# Fitting a minibinder to an ImmA/IrrE metallo-endopeptidase

How do you grip a surface where acidic and basic side chains sit among aromatic rings? A binder must cover the nonpolar patches without stranding the charges beside them. That is the problem posed by our target, an ImmA/IrrE family metallo-endopeptidase from Gammaproteobacteria.

Here is the target: MSIYDYAEMSPNKLLKKLDLWSVPVDLESICEKLGVETKTSTDWGKSHSGEITVDGNRKIHIWVNGFDAPNRQRFTLAHEIAHLINDIIPDLDNIGVNDSFKDEDFTLNRDGRQDPVEYRANDYAARLLMPKPLIIQHGKQLIKRLKEVLNVDKVPLTKFISSMSAEFKVSEQAMEIRLKTLDLI

And here is our 70-residue starting binder: MTVELTKKEFYELQDKLDKAVDKDPKKYRGARNDLFDKYYKKIEGLGSSGKLEVSKKKYDKYLKAVKEAE

Structure prediction before any mutation:
């Protein structure tokens, strides 16, 4: 199966195709199975969080900022996988040597205009890290367990979010946004 | 002329378009991206009881894509 077969796959299809449908999602295995090298960089300071490049041998490299917190690095890696699947692979034959996508800072500080490609990549990343069926399944199990452990009829929202974020290895902010996007809170 | 969608209905439509793209990306990517790019920021600003207004023409186009792919 060539890398071209993965072009534009949804997060759920990608995870199931690669046999990586699990909590937490193993992003490094996604890259390994696609033949994509992942690296950390300490050279960027605060300039950006991640980058994806194609080298002279058409080998694909994903870089994440090594100074970012671990769950931030995971989101960055998922974001770069989004670009890989949706922006690089579909157009791979036309991408120049050492072209790169530097994303993170682009969406925060330009004159109020935002790049739809980066929004789609963030949405894809959230869906890759926190698939809706797994959120629902693990959420129901967690609520049941927390009611028993805490001896309560209703689980506090903050405790639910913190426990879910720990299970999925994402930030509490990312989990809260995901749950609201899914209309589950 | 517009159609009103709840937050839940919008995300259900988006999910169905994603499944359409999985079946045939070249055919359905345009509709999926159009829905997302046009309405994503608007839906994020809505409360849980808010409604998104989508043009009837666009809504019918999205539904046609979903039904064709199903």
């Amino acid at each position: 199966m060539s890398i071209y077969d993965y072009a534009e796959m949804s997060p759920n299809k990608l995870l199931k195709k690669l046999d990586l449908w699990s909590v937490p999602v193993d992003l490094e295995s996604i890259c390994e199975k696609l033949g994509v090298e992942t690296k950390t960089s300490t050279d960027w300071g605060k300039s950006h969080s991640g980058e994806i490049t194609v080298d002279g041998n058409r080998k694909i490299h994903i870089w994440v900022n090594g100074f970012d917190a671990p769950n931030r690095q995971r989101f960055t890696l998922a974001h770069e996988i989004a670009h890989l699947i949706n922006d690089i692979i579909p157009d791979l034959d036309n991408i120049g040597v050492n072209d790169s996508f530097k994303d993170e800072d682009f969406t925060l500080n330009r004159d109020g205009r935002q790049d739809p490609v980066e929004y789609r990549a963030n949405d894809y990343a959230a869906r890759l890290l926190m698939p809706k069926p797994l959120i629902i399944q693990h959420g129901k199990q967690l609520i049941k367990r927390l009611k028993e452990v805490l001896n309560v009829d209703k689980v506090p929202l903050t405790k639910f979010i913190s426990s879910m974020s720990a299970e999925f290895k994402v930030s509490e902010q990312a989990m809260e946004i995901r749950l609201k996007t899914l209309d589950l809170i | 002329m517009t159609v009103e969608l709840t937050k839940k209905e919008f995300y259900e439509l988006q999910d169905k378009l994603d499944k359409a793209v999985d079946k045939d990306p070249k055919k359905y990517r345009g509709a999926r991206n159009d829905l997302f790019d046009k309405y994503y920021k608007k839906i994020e600003g809505l409360g849980s009881s808010g409604k998104l207004e989508v043009s009837k023409k666009k809504y019918d186009k999205y539904l046609k894509a979903v039904k064709e792919a199903e």

All structures and binding effects here are computed predictions, not experimental measurements. Each step makes replacements in the parent sequence, the best binder so far.

## Around the target's Asp123

We begin with R32E, and the result is a large predicted loss. Binder Arg32 forms a salt bridge with target Asp123, although it also lies near the positive Arg127. Glutamate would face Asp123 with a like charge, which may explain why no reliable pose emerges.

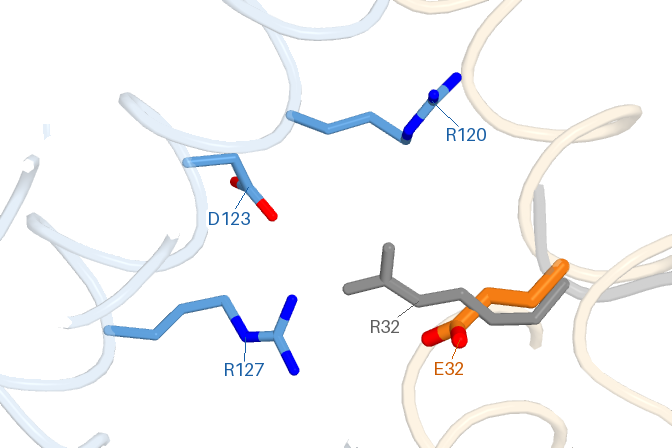
R32E near target Arg120, Asp123 and Arg127, with the old side chain gray, the new one orange and target residues blue. Only one of the repeated predictions is pictured each time, with dashes for its possible hydrogen bonds; some don't hold up in repeat predictions, and the text doesn't count them.

With Q14L, predicted binding is stronger. Binder Gln14 only grazes target Asp123, and leucine makes no lasting contact, so the contacts don't explain the gain. Leucine's preference for helices may contribute. Q14L enters the parent sequence.

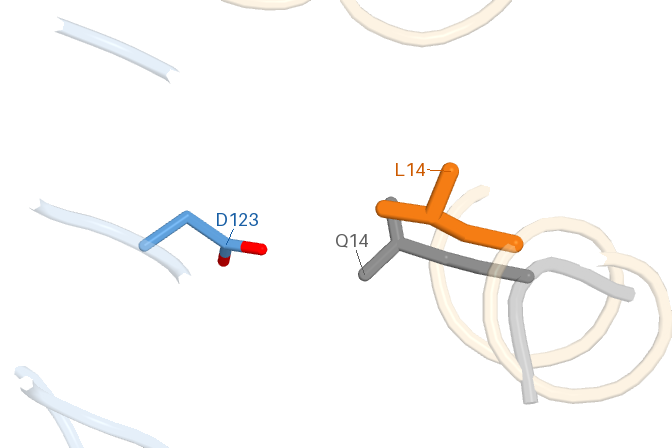
Q14L beside target Asp123.

## The target's Ser10 and its neighbors

D22S/Y40R is far inferior by the score. Binder Asp22 hydrogen-bonds to the side chain and backbone of target Ser10, and its own backbone bonds to target Lys13. Binder Tyr40 rests on target Tyr119. The variant has no dependable pose, and either replacement could be responsible.

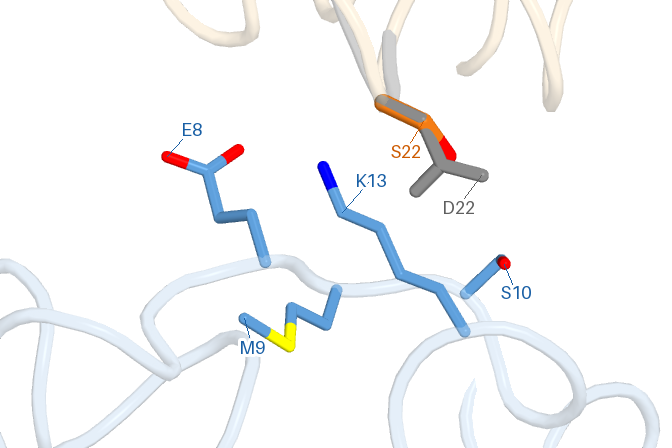
D22S laid onto the parent's pose, with target Glu8, Met9, Ser10 and Lys13.

D22P alone also brings a large predicted loss, again without a credible pose. Proline cannot make aspartate's side-chain hydrogen bonds to target Ser10, and it may distort the binder's first helix as well.

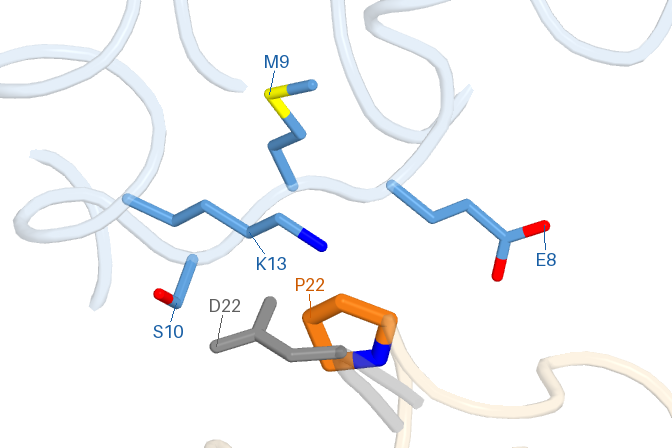
D22P laid onto the parent's pose, near target Ser10 and Lys13.

For D18Y/E44A, predicted binding is much stronger. Binder Asp18 gives up a salt bridge to target Arg127, and tyrosine settles against target Ser10, Pro11, Tyr124 and Arg127. Binder Asp15 takes over that salt bridge, while binder Arg32 switches from target Asp123 to Glu8. Position 44 has no persistent contact before or after, so the ring is the likelier cause, though it isn't tested alone. Both replacements carry forward.

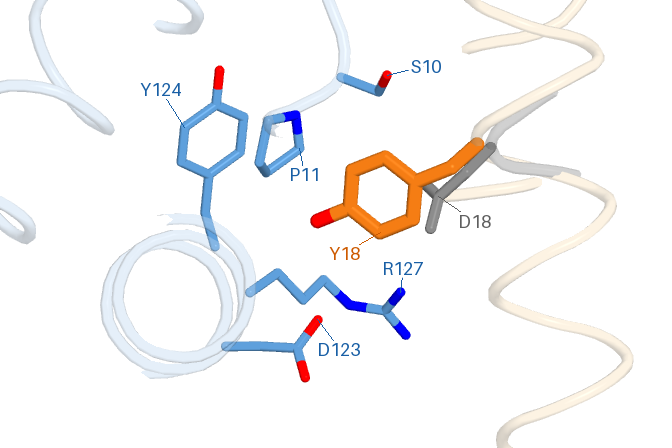
D18Y among target Ser10, Pro11, Asp123, Tyr124 and Arg127.

## Along the target's Arg127 and Tyr119

Y11F/D15N gives a large predicted loss. Phenylalanine at binder position 11 still lies against target Thr181, but neutral Asn15 loses the salt bridge to target Arg127. The pose shifts, and binder Tyr18 leaves target Ser10 and Pro11. The missing charge is a plausible cause, though the missing hydroxyl could also matter.

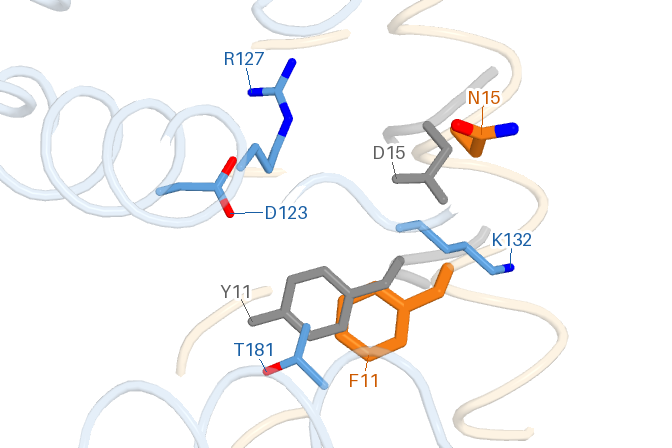
Y11F/D15N with target Asp123, Arg127, Lys132 and Thr181.

L14E/Y40Q makes predicted binding much weaker. Where binder Leu14 only brushes the target, glutamate pairs with target Arg127 but also approaches the negative Asp123. Binder Gln40 keeps tyrosine's contact with target Tyr119 and loses the one with Pro116. A new salt bridge, then, doesn't guarantee a better design.

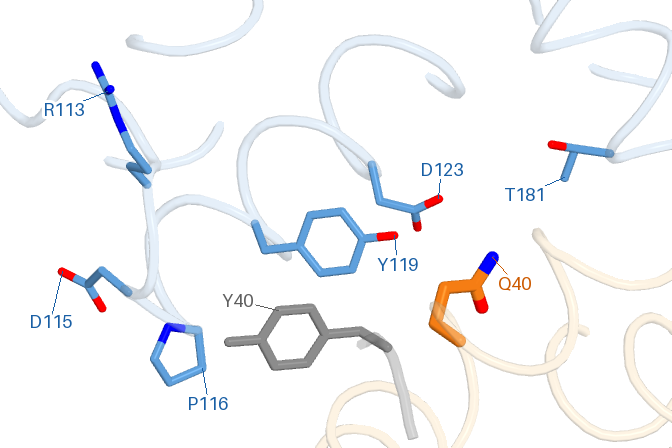
Y40Q near target Arg113, Pro116 and Tyr119.

D15N/K41L is much inferior by the score. Binder Leu41 reaches target Tyr119, where lysine has no stable contact. But Asn15 again forfeits the bridge to target Arg127, and binder Tyr18 slips off target Ser10, Pro11 and Tyr124. The recurring pattern suggests that Asp15 helps seat that ring.

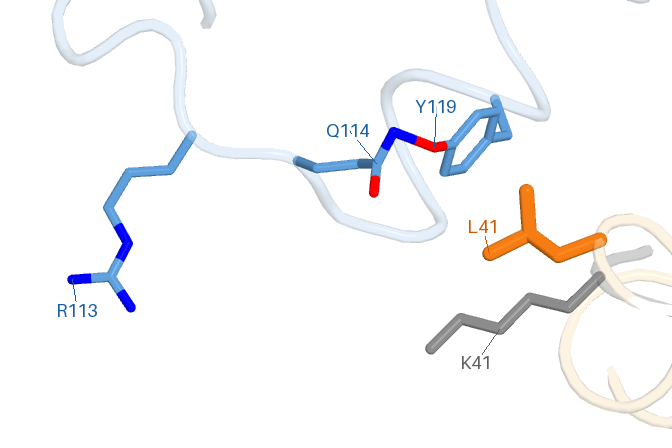
K41L near target Arg113, Gln114 and Tyr119.

F36Y/Y40F, which moves a hydroxyl between two binder rings, produces a large predicted loss. Tyr36 keeps phenylalanine's packing against target Tyr119, Arg120 and Asp123 and adds a hydrogen bond to Tyr119's backbone. Phe40 stays on target Tyr119 but loses Pro116. Burying the new hydroxyl may be costly, though these modest changes don't readily explain so large a drop.

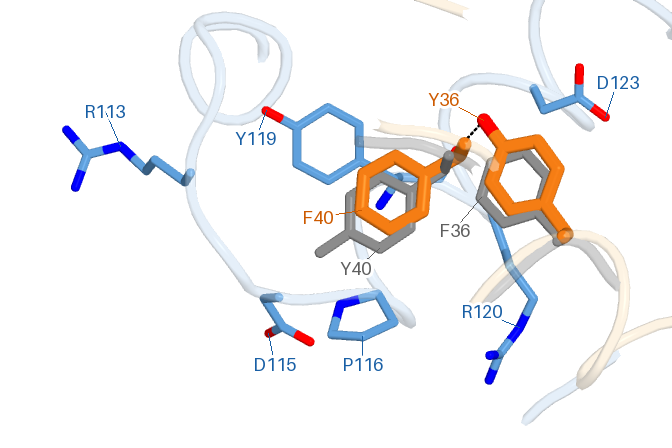
F36Y/Y40F with target Pro116, Tyr119, Arg120 and Asp123.

Predicted binding is also far weaker for D15L/K41Q, which finds no convincing pose. Leucine cannot replace binder Asp15 as a charged partner for target Arg127. Binder Lys41 has no regular contact to lose, so suspicion falls mainly on position 15.

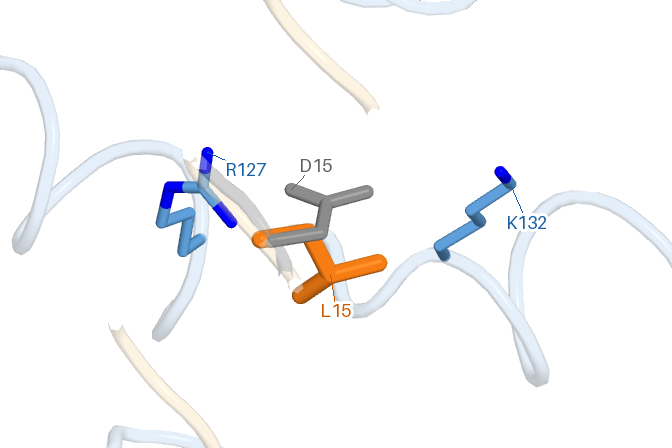
D15L laid onto the parent's pose, beside target Arg127 and Lys132.

## From the target's Glu8 across to Gln114

D22E/R32A leads to a large predicted loss. Glutamate keeps binder Asp22's charge but may be too long for the hydrogen bonds to target Ser10. Alanine removes binder Arg32's salt bridge to target Glu8. With no trustworthy pose, we can't separate the effects.

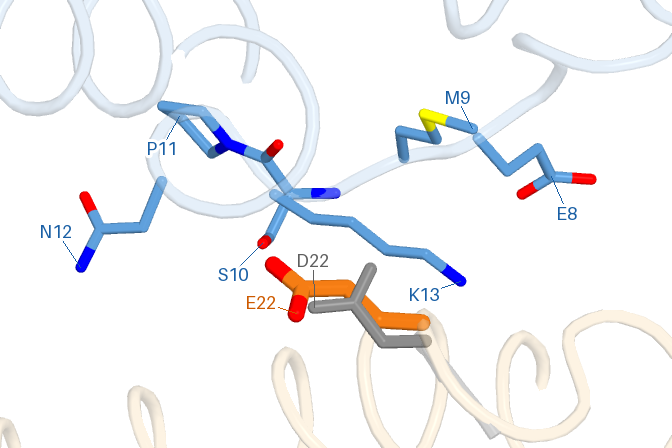
D22E laid onto the parent's pose, along target residues Glu8 to Lys13.

K41R leaves predicted binding essentially unchanged. The binder's arginine retains the positive charge and merely skims target Gln114, as we might expect at the rim of an interface. The parent sequence keeps Lys41.

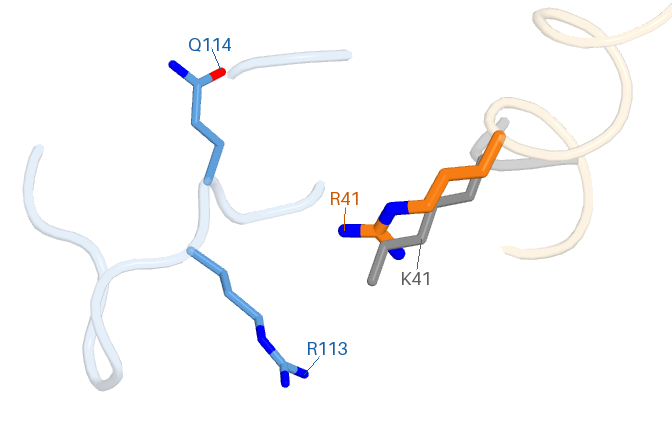
K41R beside target Arg113 and Gln114.

## The aromatic contacts and nearby charges

Y18F/Y40N is far inferior by the score. Binder Phe18 still meets target Ser10, Pro11 and Arg127, but no longer Tyr124. Binder Asn40 loses target Pro116 and scarcely reaches Tyr119, and the pose moves. Both positions give up packing, so either may contribute.

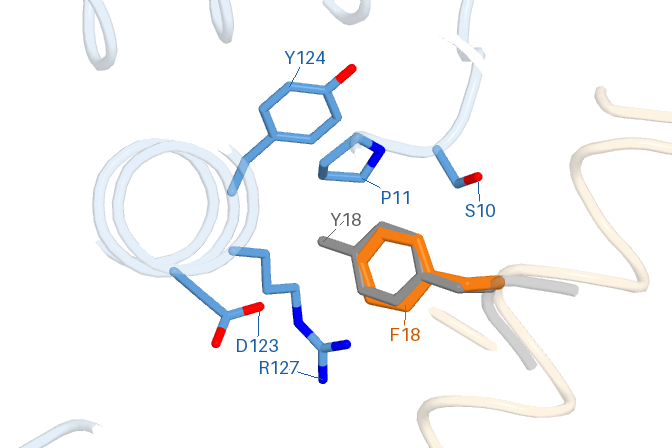
Y18F with target Ser10, Pro11, Tyr124 and Arg127.

D15G causes a large predicted loss by itself. Glycine leaves only a faint contact with target Arg127 in place of the salt bridge, and it may also loosen the binder's helix.

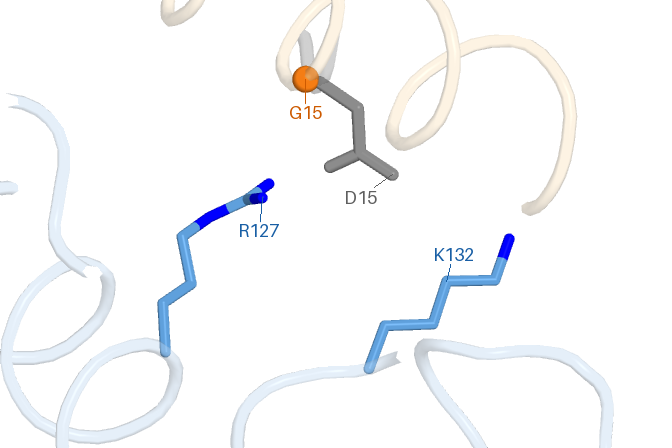
D15G near target Arg127 and Lys132.

With R32Q/F36A, predicted binding weakens sharply. Binder Gln32 drops the salt bridge to target Glu8. Ala36 still touches target Arg120 but loses the ring's contacts with Tyr119 and Asp123. New contacts elsewhere, including a hydrogen bond from binder Arg29 to the backbone of target Asn86, apparently don't compensate.

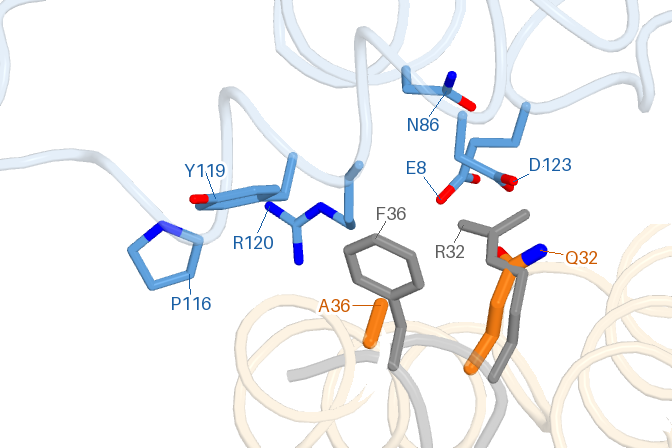
R32Q/F36A with target Glu8, Tyr119, Arg120 and Asp123.

D15E yields a large predicted loss too. The binder keeps its negative charge, yet glutamate makes only glancing contact with target Asn12, Arg127 and Lys132. The salt bridge seems to need aspartate's particular reach as well as its charge.

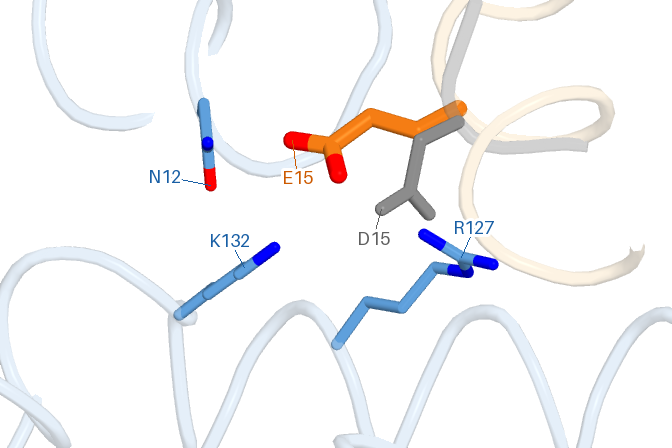
D15E among target Asn12, Arg127 and Lys132.

## Beside the target's Ile177 and Thr181

G47L/K58R is superior by the score. Binder Gly47 has no sustained contact, whereas leucine nestles against target Ile177, Lys180 and Thr181. Binder Lys7 also gains a hydrogen bond to the backbone of target Lys180 and a salt bridge to Asp183, and binder Leu14 now rests on target Arg127. Position 58, in the binder's third helix, stays clear of the target. Leucine covering nonpolar surface is the likelier explanation, though the pair isn't separated. We keep both replacements.

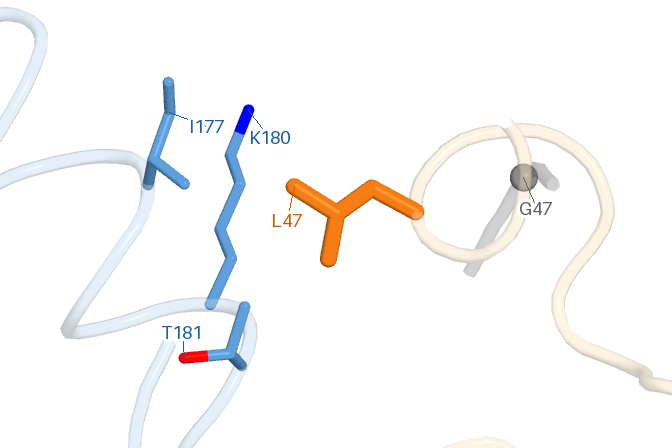
G47L against target Ile177, Lys180 and Thr181, with the old binder laid onto the new pose.

## What this target wants

The best design carries Q14L/D18Y/E44A/G47L/K58R. Its modelled interface is confident, and its predicted binding is much stronger than that of the starting binder.

Its sequence is: MTVELTKKEFYELLDKLYKAVDKDPKKYRGARNDLFDKYYKKIAGLLSSGKLEVSKKRYDKYLKAVKEAE

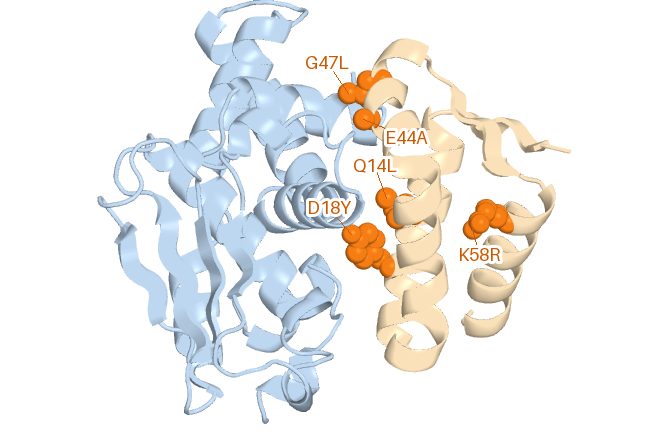
The final complex, with the target pale blue, the binder pale orange and side chains that differ from the start as orange spheres.

On the binder's first helix, the predictions favor short acidic side chains at two positions: Asp15 opposite target Arg127, and Asp22 against target Ser10. Between them they favor Tyr18, which spreads across target Ser10, Pro11, Tyr124 and Arg127 and, in the final model, hydrogen-bonds to Asp123. Leucine suits binder position 14.

On the second helix, they favor a positive Arg32, which ends up sharing target Glu8 with binder Arg29. Binder Asn33 and Asp37 engage target Arg120, though neither is varied here. Binder Phe36 and Tyr40 supply aromatic cover around target Tyr119, joined by Ile43 and Ala44, while Leu47 adds nonpolar bulk near target Ile177. The evidence for positions 18, 36, 40, 44 and 47 comes only from paired replacements.

The predictions argue against neutralizing or lengthening binder Asp15, putting proline at 22 or reversing the charge at 32. Less directly, they discourage shrinking the aromatic side chains or changing their hydroxyls. At this site, even a conservative replacement can carry a large predicted cost.